# Reshaping a minibinder's interface with a mannose transporter subunit

The starting design is a 63-residue minibinder that lays its second and third helices against PTS mannose transporter subunit IIAB from Leptotrichiaceae. All structures and outcomes here are computed, and none has been measured in an experiment.

Target, possibly a single domain of the protein: MKTENNINLGKVIKLNLIKSHTEAADKKDIITQLTDLLYREKCISEKESFINDVFLREEEGSTGLSQGIAIPHGKSKSVKKTSIAIATLKNQIFWEEPDEHVEVVILFAVQDKDVETTHILLLQQVAIMLADEEFIDSIKKSKTKNEIYSLFVNRKNFKED

Starting design: MSDDFDEEDDDDEDDPEELMEKIFELEGAVIAMEENGDGDDDDWDAIERLLIAYLKELLRKMR

Modelled complex:
């Protein structure tokens, strides 16, 4: 049964919000790097306020998943345009939950004025994609941000058949 | 509403197909809550946490 979730990922994901095969020292470093992308793309108006909001949410329950993936998210007044920033890492970094090591970070920046429905549905749509082991493997094997972008935005190859 | 059904006898909650169904059901709950004007901030936070919890368990079981 096809989902009726109509969020267009092409409107929340852009090439300039993707970093592939990058290095990060720790969780704060990669969140900061992705926040810098969001700021440069004018998706957020203040970096420190947004980073603080992401860590406040993380402290209520880590967003580290299995298979080396984390999905941190910040709902913040600093967000001007709901967006997703994505990084793949050269080396795994620690994400507390427990002994989780992460190599793929998907950071959600959500406008404070968006209805709660939009926030949950965006998370759900990405969650459904992550439930596909081939999708996860393809992200980890990607060598360019163009490959990562295509995996998220051009989904018809997974569902047409 | 009967709380006894929520004790649940689901001895196989770690089944990936069942976790996926629970994730899909959250979409319906979210839409119904929005349409009825139900739900306060705590209700929305609980749904988000359930979604993350189901996804964490799903990805753990997929290996």
């Amino acid at each position: 049964m096809k989902t009726e979730n109509n969020i267009n990922l092409g409107k929340v994901i852009k090439l300039n919000l993707i970093k592939s095969h990058t290095e990060a020292a720790d969780k704060k470093d990669i969140i900061t790097q992705l926040t810098d992308l969001l700021y440069r793309e004018k998706c957020i108006s203040e970096k420190e306020s947004f980073i603080n909001d992401v860590f406040l949410r993380e402290e209520e329950g880590s967003t580290g998943l299995s298979q080396g993936i984390a999905i941190p998210h910040g709902k913040s007044k600093s967000v001007k345009k709901t967006s997703i920033a994505i990084a793949t890492l050269k080396n795994q970094i620690f994400w507390e939950e427990p002994d989780e090591h992460v190599e793929v970070v998907i950071l959600f920046a959500v406008q404070d004025k968006d209805v709660e429905t939009t926030h949950i549905l965006l998370l759900q749509q990405v969650a459904i994609m992550l439930a596909d082991e081939e999708f996860i493997d393809s992200i980890k094997k990607s060598k360019t941000k163009n490959e990562i972008y295509s995996l998220f935005v051009n989904r018809k190859n997974f569902k047409e058949d | 509403m009967s709380d006894d059904f929520d004790e649940e006898d689901d001895d196989d909650e770690d089944d990936p197909e069942e976790l996926m169904e629970k994730i899909f059901e959250l979409e319906g709950a979210v839409i119904a809550m929005e349409e009825n004007g139900d739900g306060d901030d705590d209700d929305w936070d609980a749904i988000e946490r359930l979604l993350i919890a189901y996804l964490k368990e799903l990805l753990r079981k997929m290996r």

Binder helix 2 runs along the target helix bearing Thr117, Ile120, Gln124 and Ile128. Helix 3 follows that same helix while reaching toward the target's Arg57, His73 and the loop around Leu65. Each step makes one or two substitutions in the incumbent, the best design so far, and is judged against it.

## Edges of the interface

Step 1 is M20W/R49H. The binder's Met20 rests on target Ile128 and Ala131, and its Arg49 forms a salt bridge with target Glu60. The variant comes out level in the prediction. Trp20 covers the same residues and His49 hydrogen-bonds to Glu60, so each may simply take over its predecessor's job.

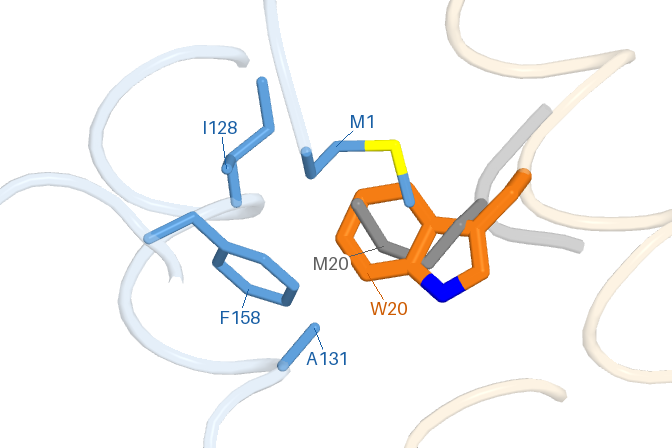
M20W near target Met1, Ile128 and Ala131, with the old side chain in gray, the new one in orange and target residues in blue. In every panel, a dashed line is a polar contact in that particular model; some don't hold up in repeat predictions, and the text doesn't count them.

Step 2 tries E27D/M62Q. Binder Glu27 hydrogen-bonds to the backbone of target Asn5 and touches Leu121, while binder Met62 lies against target Ala131 and Glu133. Predicted binding hardly changes. The shorter Asp27 only grazes the target, and Gln62 gains a hydrogen bond to the Ala131 backbone, so losses and gains may cancel.

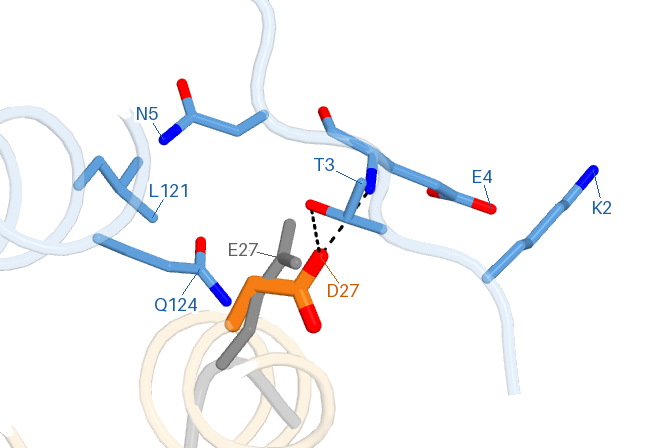
E27D with target Lys2 through Asn5, Leu121 and Gln124.

## The inner face of helix 3

Step 3, L59G, alters a leucine that contacts target Leu65, Ser66, Leu130 and Ile136. The result is a poorer predicted binder. Gly59 merely brushes target Ser66 and Gln67. The likely cost is lost hydrophobic packing, perhaps compounded by glycine's tendency to loosen a helix.

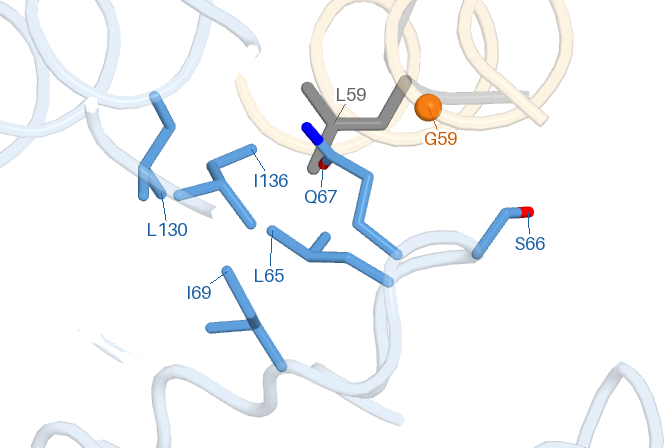
L59G among target Leu65, Ser66, Gln67, Leu130 and Ile136.

Step 4 makes E48V. Binder Glu48 forms a salt bridge with target Arg57, hydrogen-bonds to His73 and touches Ile120. This variant comes out behind in the prediction. Valine meets target Ile120 and Leu123, but that nonpolar contact apparently cannot repay the loss of a carboxylate paired with complementary partners.

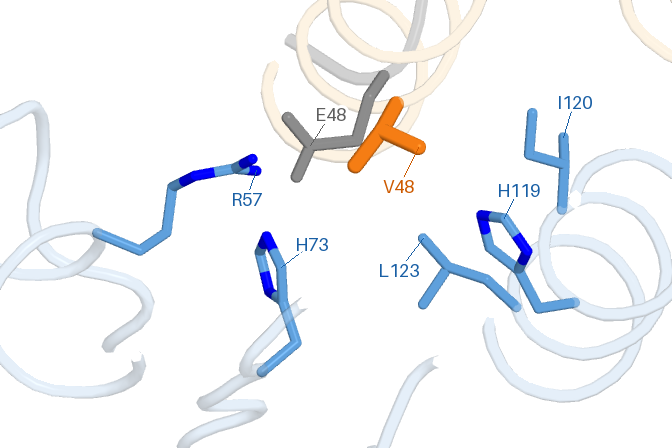
E48V with target Arg57, His73, Ile120 and Leu123.

Step 5, E48R/L51P, changes the same glutamate along with binder Leu51, which sits against target Leu123 and Gln124. It is a far poorer predicted binder and cannot be placed reliably on the target. Arginine would bring positive charge toward Arg57, and proline would interrupt the helix's backbone hydrogen bonds. Either or both could be responsible.

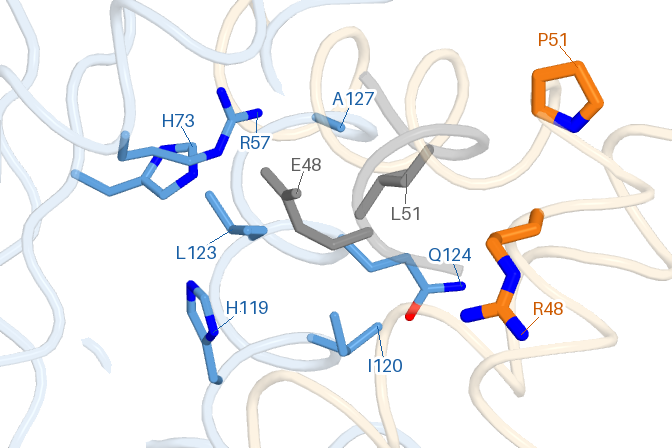
E48R/L51P laid onto the earlier design's pose, near target Arg57, His73, Leu123 and Gln124.

Step 6, R49E, reverses the charge of the binder arginine paired with target Glu60. The prediction puts it on a par with the incumbent, still the starting design. Glu49 finds no lasting partner, while binder Glu48 gains a salt bridge to target Lys75. The bridge from position 49 seems dispensable, though that new pairing may mask its loss.

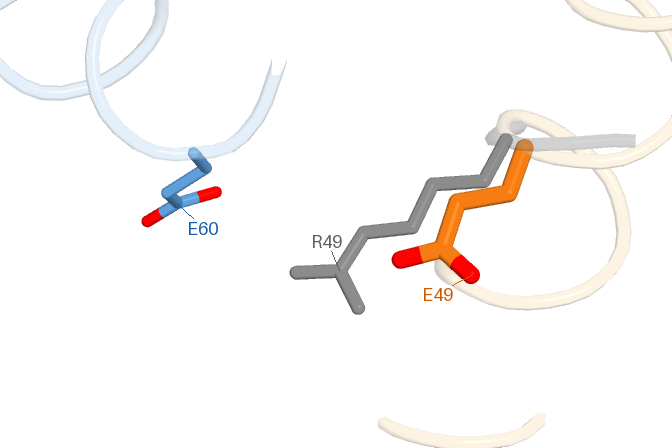
R49E beside target Glu60.

## The target's loops and the helix between them

Step 7 brings L26I/K56R. Binder Leu26 has no consistent target contact, and Lys56 hydrogen-bonds to the backbone of target Ser62. The pair comes out ahead in the prediction, and both substitutions enter the incumbent. Arg56 bonds to the backbones of target Ser62 and Gly64 and leans on Leu65, whereas Ile26 only skims target Ile120 and Gln124. Arginine's broad guanidinium group can span neighboring carbonyls, a plausible source of the gain, but neither substitution is tested alone.

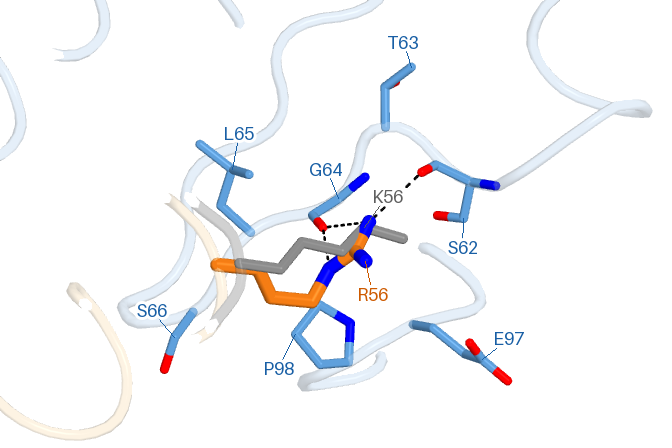
K56R beside the target loop from Ser62 to Ser66.

Step 8 is F24R. In the incumbent, Phe24 touches target Thr3 and Ile128 and makes a backbone hydrogen bond to Gln124. The variant is neither a better nor a poorer predicted binder. Arg24 keeps only the backbone bond, suggesting that the ring contributes little at this stage.

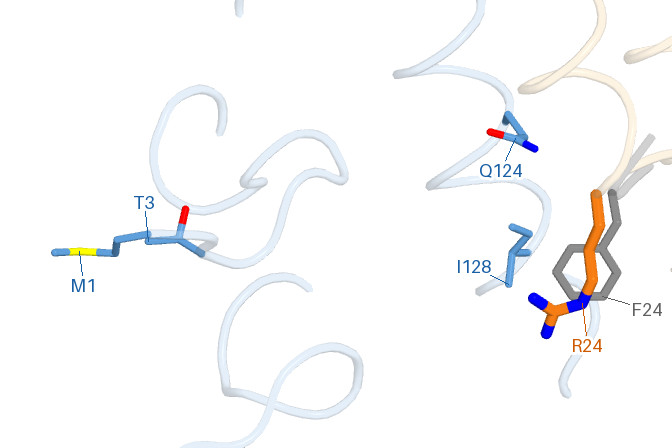
F24R with target Met1, Thr3, Gln124 and Ile128.

Step 9, W44Y, replaces a tryptophan that now lies across target Glu116, Thr117 and Ile120. This gives a better predicted binder, which becomes the incumbent. Tyr44 retains Glu116 and Ile120, and the binder's Asp45 and Glu48 both gain salt bridges to target Lys75. The smaller ring may let this end of helix 3 settle into a position that suits those pairings.

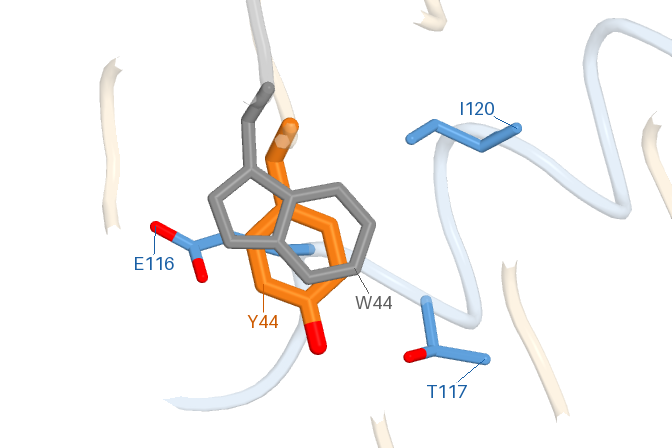
W44Y against target Glu116, Thr117 and Ile120.

Step 10 combines L51Q/R63D. Binder Leu51 contacts target Leu123 and Gln124, and the terminal Arg63 touches target Gln67. The variant comes out far behind in the prediction. Gln51 still meets Leu123 and hydrogen-bonds to the backbone of target Ile120, while Asp63 stays beside Gln67. Burying a polar amide may cost more than its hydrogen bond returns, although the charge reversal at position 63 could also contribute.

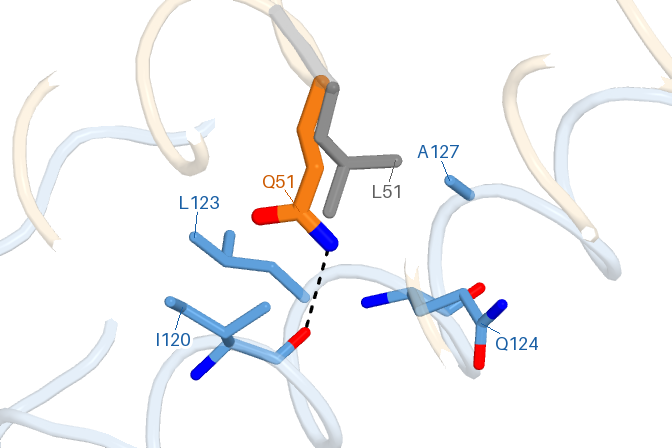
L51Q among target Ile120, Leu123, Gln124 and Ala127.

## Around the N-termini of both chains

Step 11, D6R, changes an aspartate in the binder's acidic N-terminal stretch that has no regular target partner. Predicted binding stays about the same. Arg6 also remains unengaged, which probably explains why its charge matters so little.

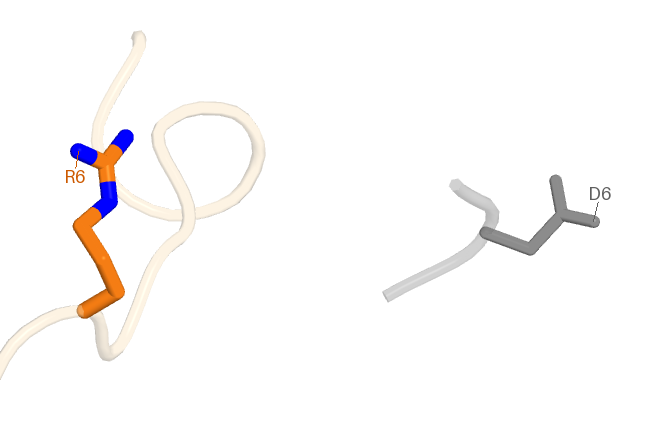
D6R with the old binder laid onto the new pose and no target residue near enough to draw.

Step 12 tests E27D/Y44F. Binder Glu27 touches target Glu4, Asn5 and Leu121 and bonds to the Asn5 backbone; binder Tyr44 rests on target Glu116 and Ile120. The prediction puts this design ahead, and both substitutions are carried forward. Phe44 keeps tyrosine's partners. Asp27 hydrogen-bonds to target Thr3 and Gln124 and to the backbones of Glu4 and Asn5, while binder Met20 and Phe24 gain contact with target Met1.

The short carboxylate may pin the target's N-terminal segment against the binder. Yet Asp27 makes no such network in step 2, where the design is level, so any benefit appears to depend on the surrounding sequence.

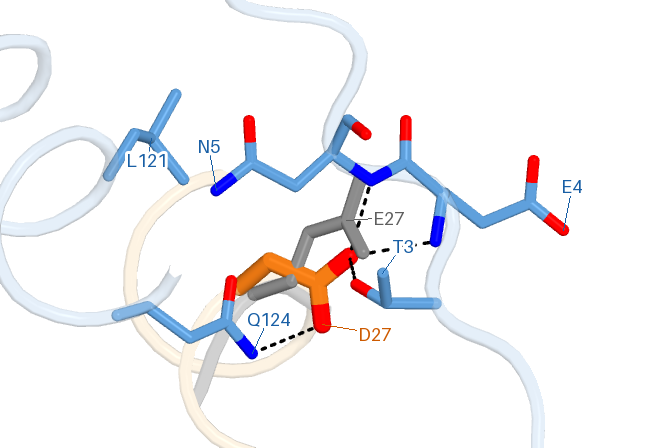
E27D with target Thr3, Glu4, Asn5, Leu121 and Gln124.

## The middle and ends of helix 3

Step 13 is I52M/R63Q. Binder Ile52 now touches target Leu123, and Arg63 lies against target Gln67. The variant ties with the incumbent in the prediction. Met52 extends to target Thr63, Ile71 and His73, but Gln63 scarcely reaches Gln67. Binder Glu48 also loses its bridge to target Lys75, and binder Asp27 its bond to target Gln124, possibly offsetting the added packing.

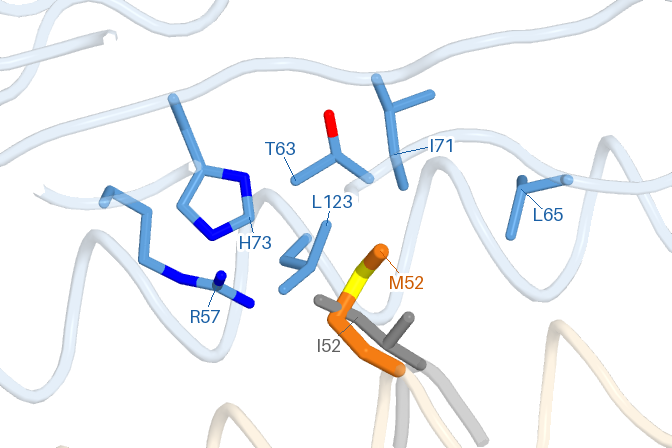
I52M near target Thr63, Ile71, His73 and Leu123.

Step 14 takes I52M alone, again replacing the isoleucine against target Leu123. Predicted binding is essentially unchanged. Methionine makes the same wider contacts, and the bridge from binder Glu48 to target Lys75 again disappears. Filling space at one position may come at a neighbor's expense.

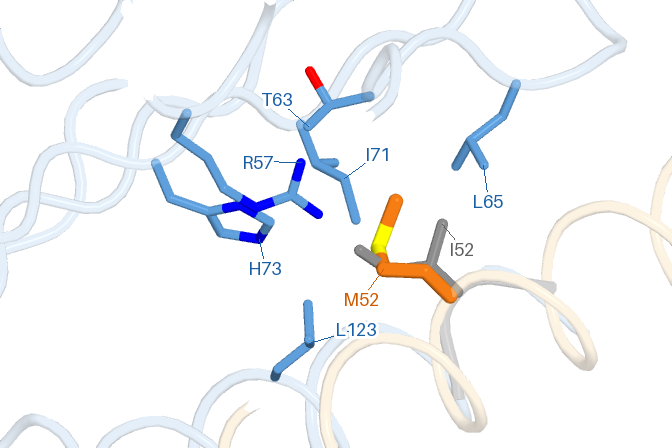
I52M alone, with target Thr63, Ile71, His73 and Leu123.

Step 15, D41P, replaces a binder aspartate lying near the similarly charged target Glu116. It comes out neither ahead nor behind in the prediction. Pro41 makes only glancing contact with Glu116, and the repulsion it removes is probably weak. Proline is often tolerated near the start of a helix, which may be why it does no harm here.

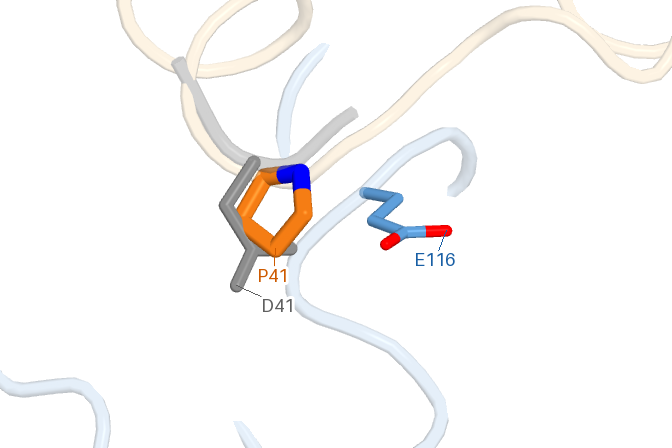
D41P beside target Glu116.

Step 16, I47V, shortens a binder side chain that rests on target Ile120. The result is a comparable predicted binder. Valine still reaches Ile120, so isoleucine's extra carbon seems unnecessary.

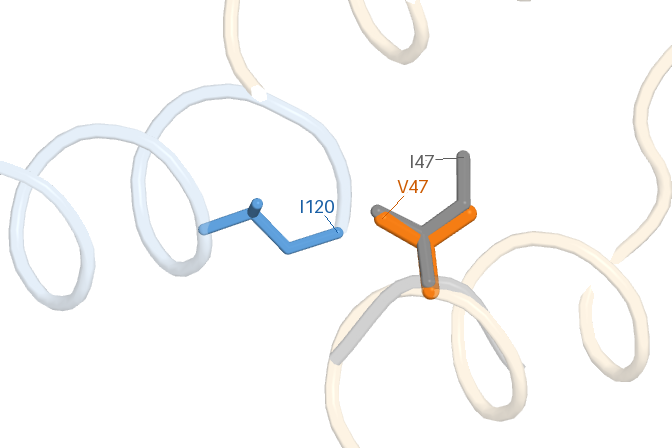
I47V against target Ile120.

Step 17 isolates R63Q, at the arginine that touches target Gln67. The prediction shows no appreciable difference. Gln63 keeps that contact, suggesting that the binder's terminal residue needs no positive charge.

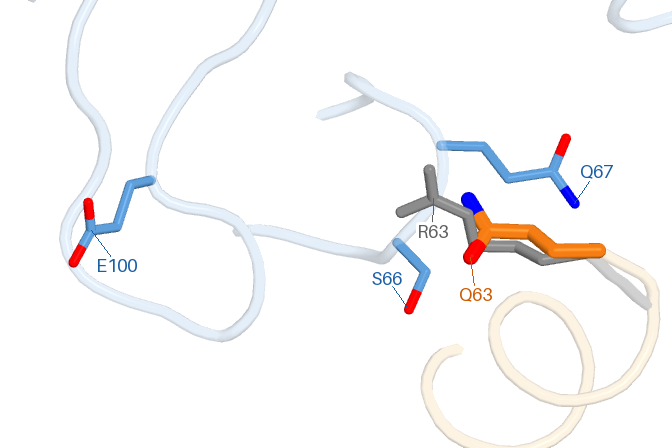
R63Q near target Ser66, Gln67 and Glu100.

Step 18 pairs E17D/F44Y. Binder Glu17 grazes target Met1, and Phe44 sits on target Glu116 and Ile120. The variant comes out even in the prediction, so the incumbent stays. Asp17 makes no persistent contact, and Tyr44 keeps the ring's partners. The two rings thus look interchangeable, pointing to Asp27 as the likelier source of the gain in step 12, although E17D keeps this from being a clean test.

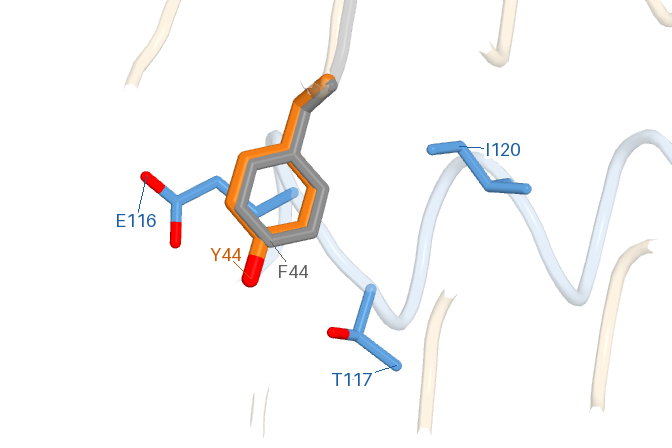
F44Y with target Glu116, Thr117 and Ile120.

## The interface as a whole

The best design comes from step 12. It carries L26I/E27D/W44F/K56R relative to the start and is a far better predicted binder, with a confidently modelled interface.

Final design: MSDDFDEEDDDDEDDPEELMEKIFEIDGAVIAMEENGDGDDDDFDAIERLLIAYLRELLRKMR

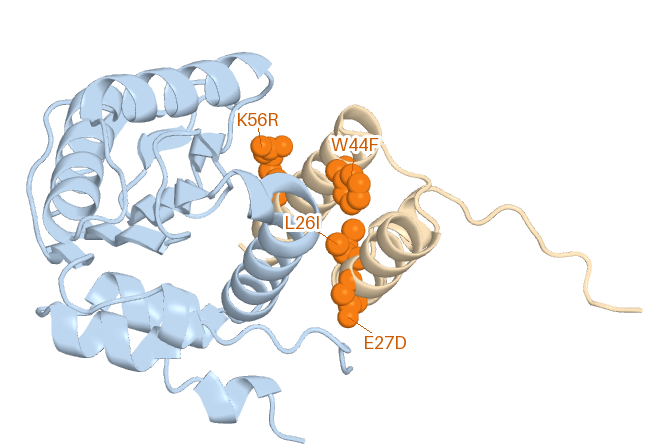
The final complex, with the target in pale blue, the binder in pale orange and side chains that differ from the start as orange spheres.

The predictions favor an unbroken helix 3 with a nonpolar face, placing binder Leu51 against target Leu123 and binder Leu59 against target Leu65. Beside that face they favor glutamate at binder position 48, facing target Arg57, His73 and Lys75, and tyrosine or phenylalanine rather than tryptophan at position 44. The favored design also grips the backbone of target loops, using Arg56 at Ser62 and Gly64, and Asp27 at Glu4 and Asn5, though each of these binder residues arrives with a companion substitution.

Binder positions 6, 24, 41, 47, 49 and 52 tolerate the replacements tried without predicted gain, as does position 63 with glutamine. The changes to avoid are stripping the side chain from Leu59 and exchanging the acid at position 48 for a nonpolar residue. On the evidence of paired substitutions, the predictions also caution against positive charge at position 48 and proline or a polar side chain at position 51.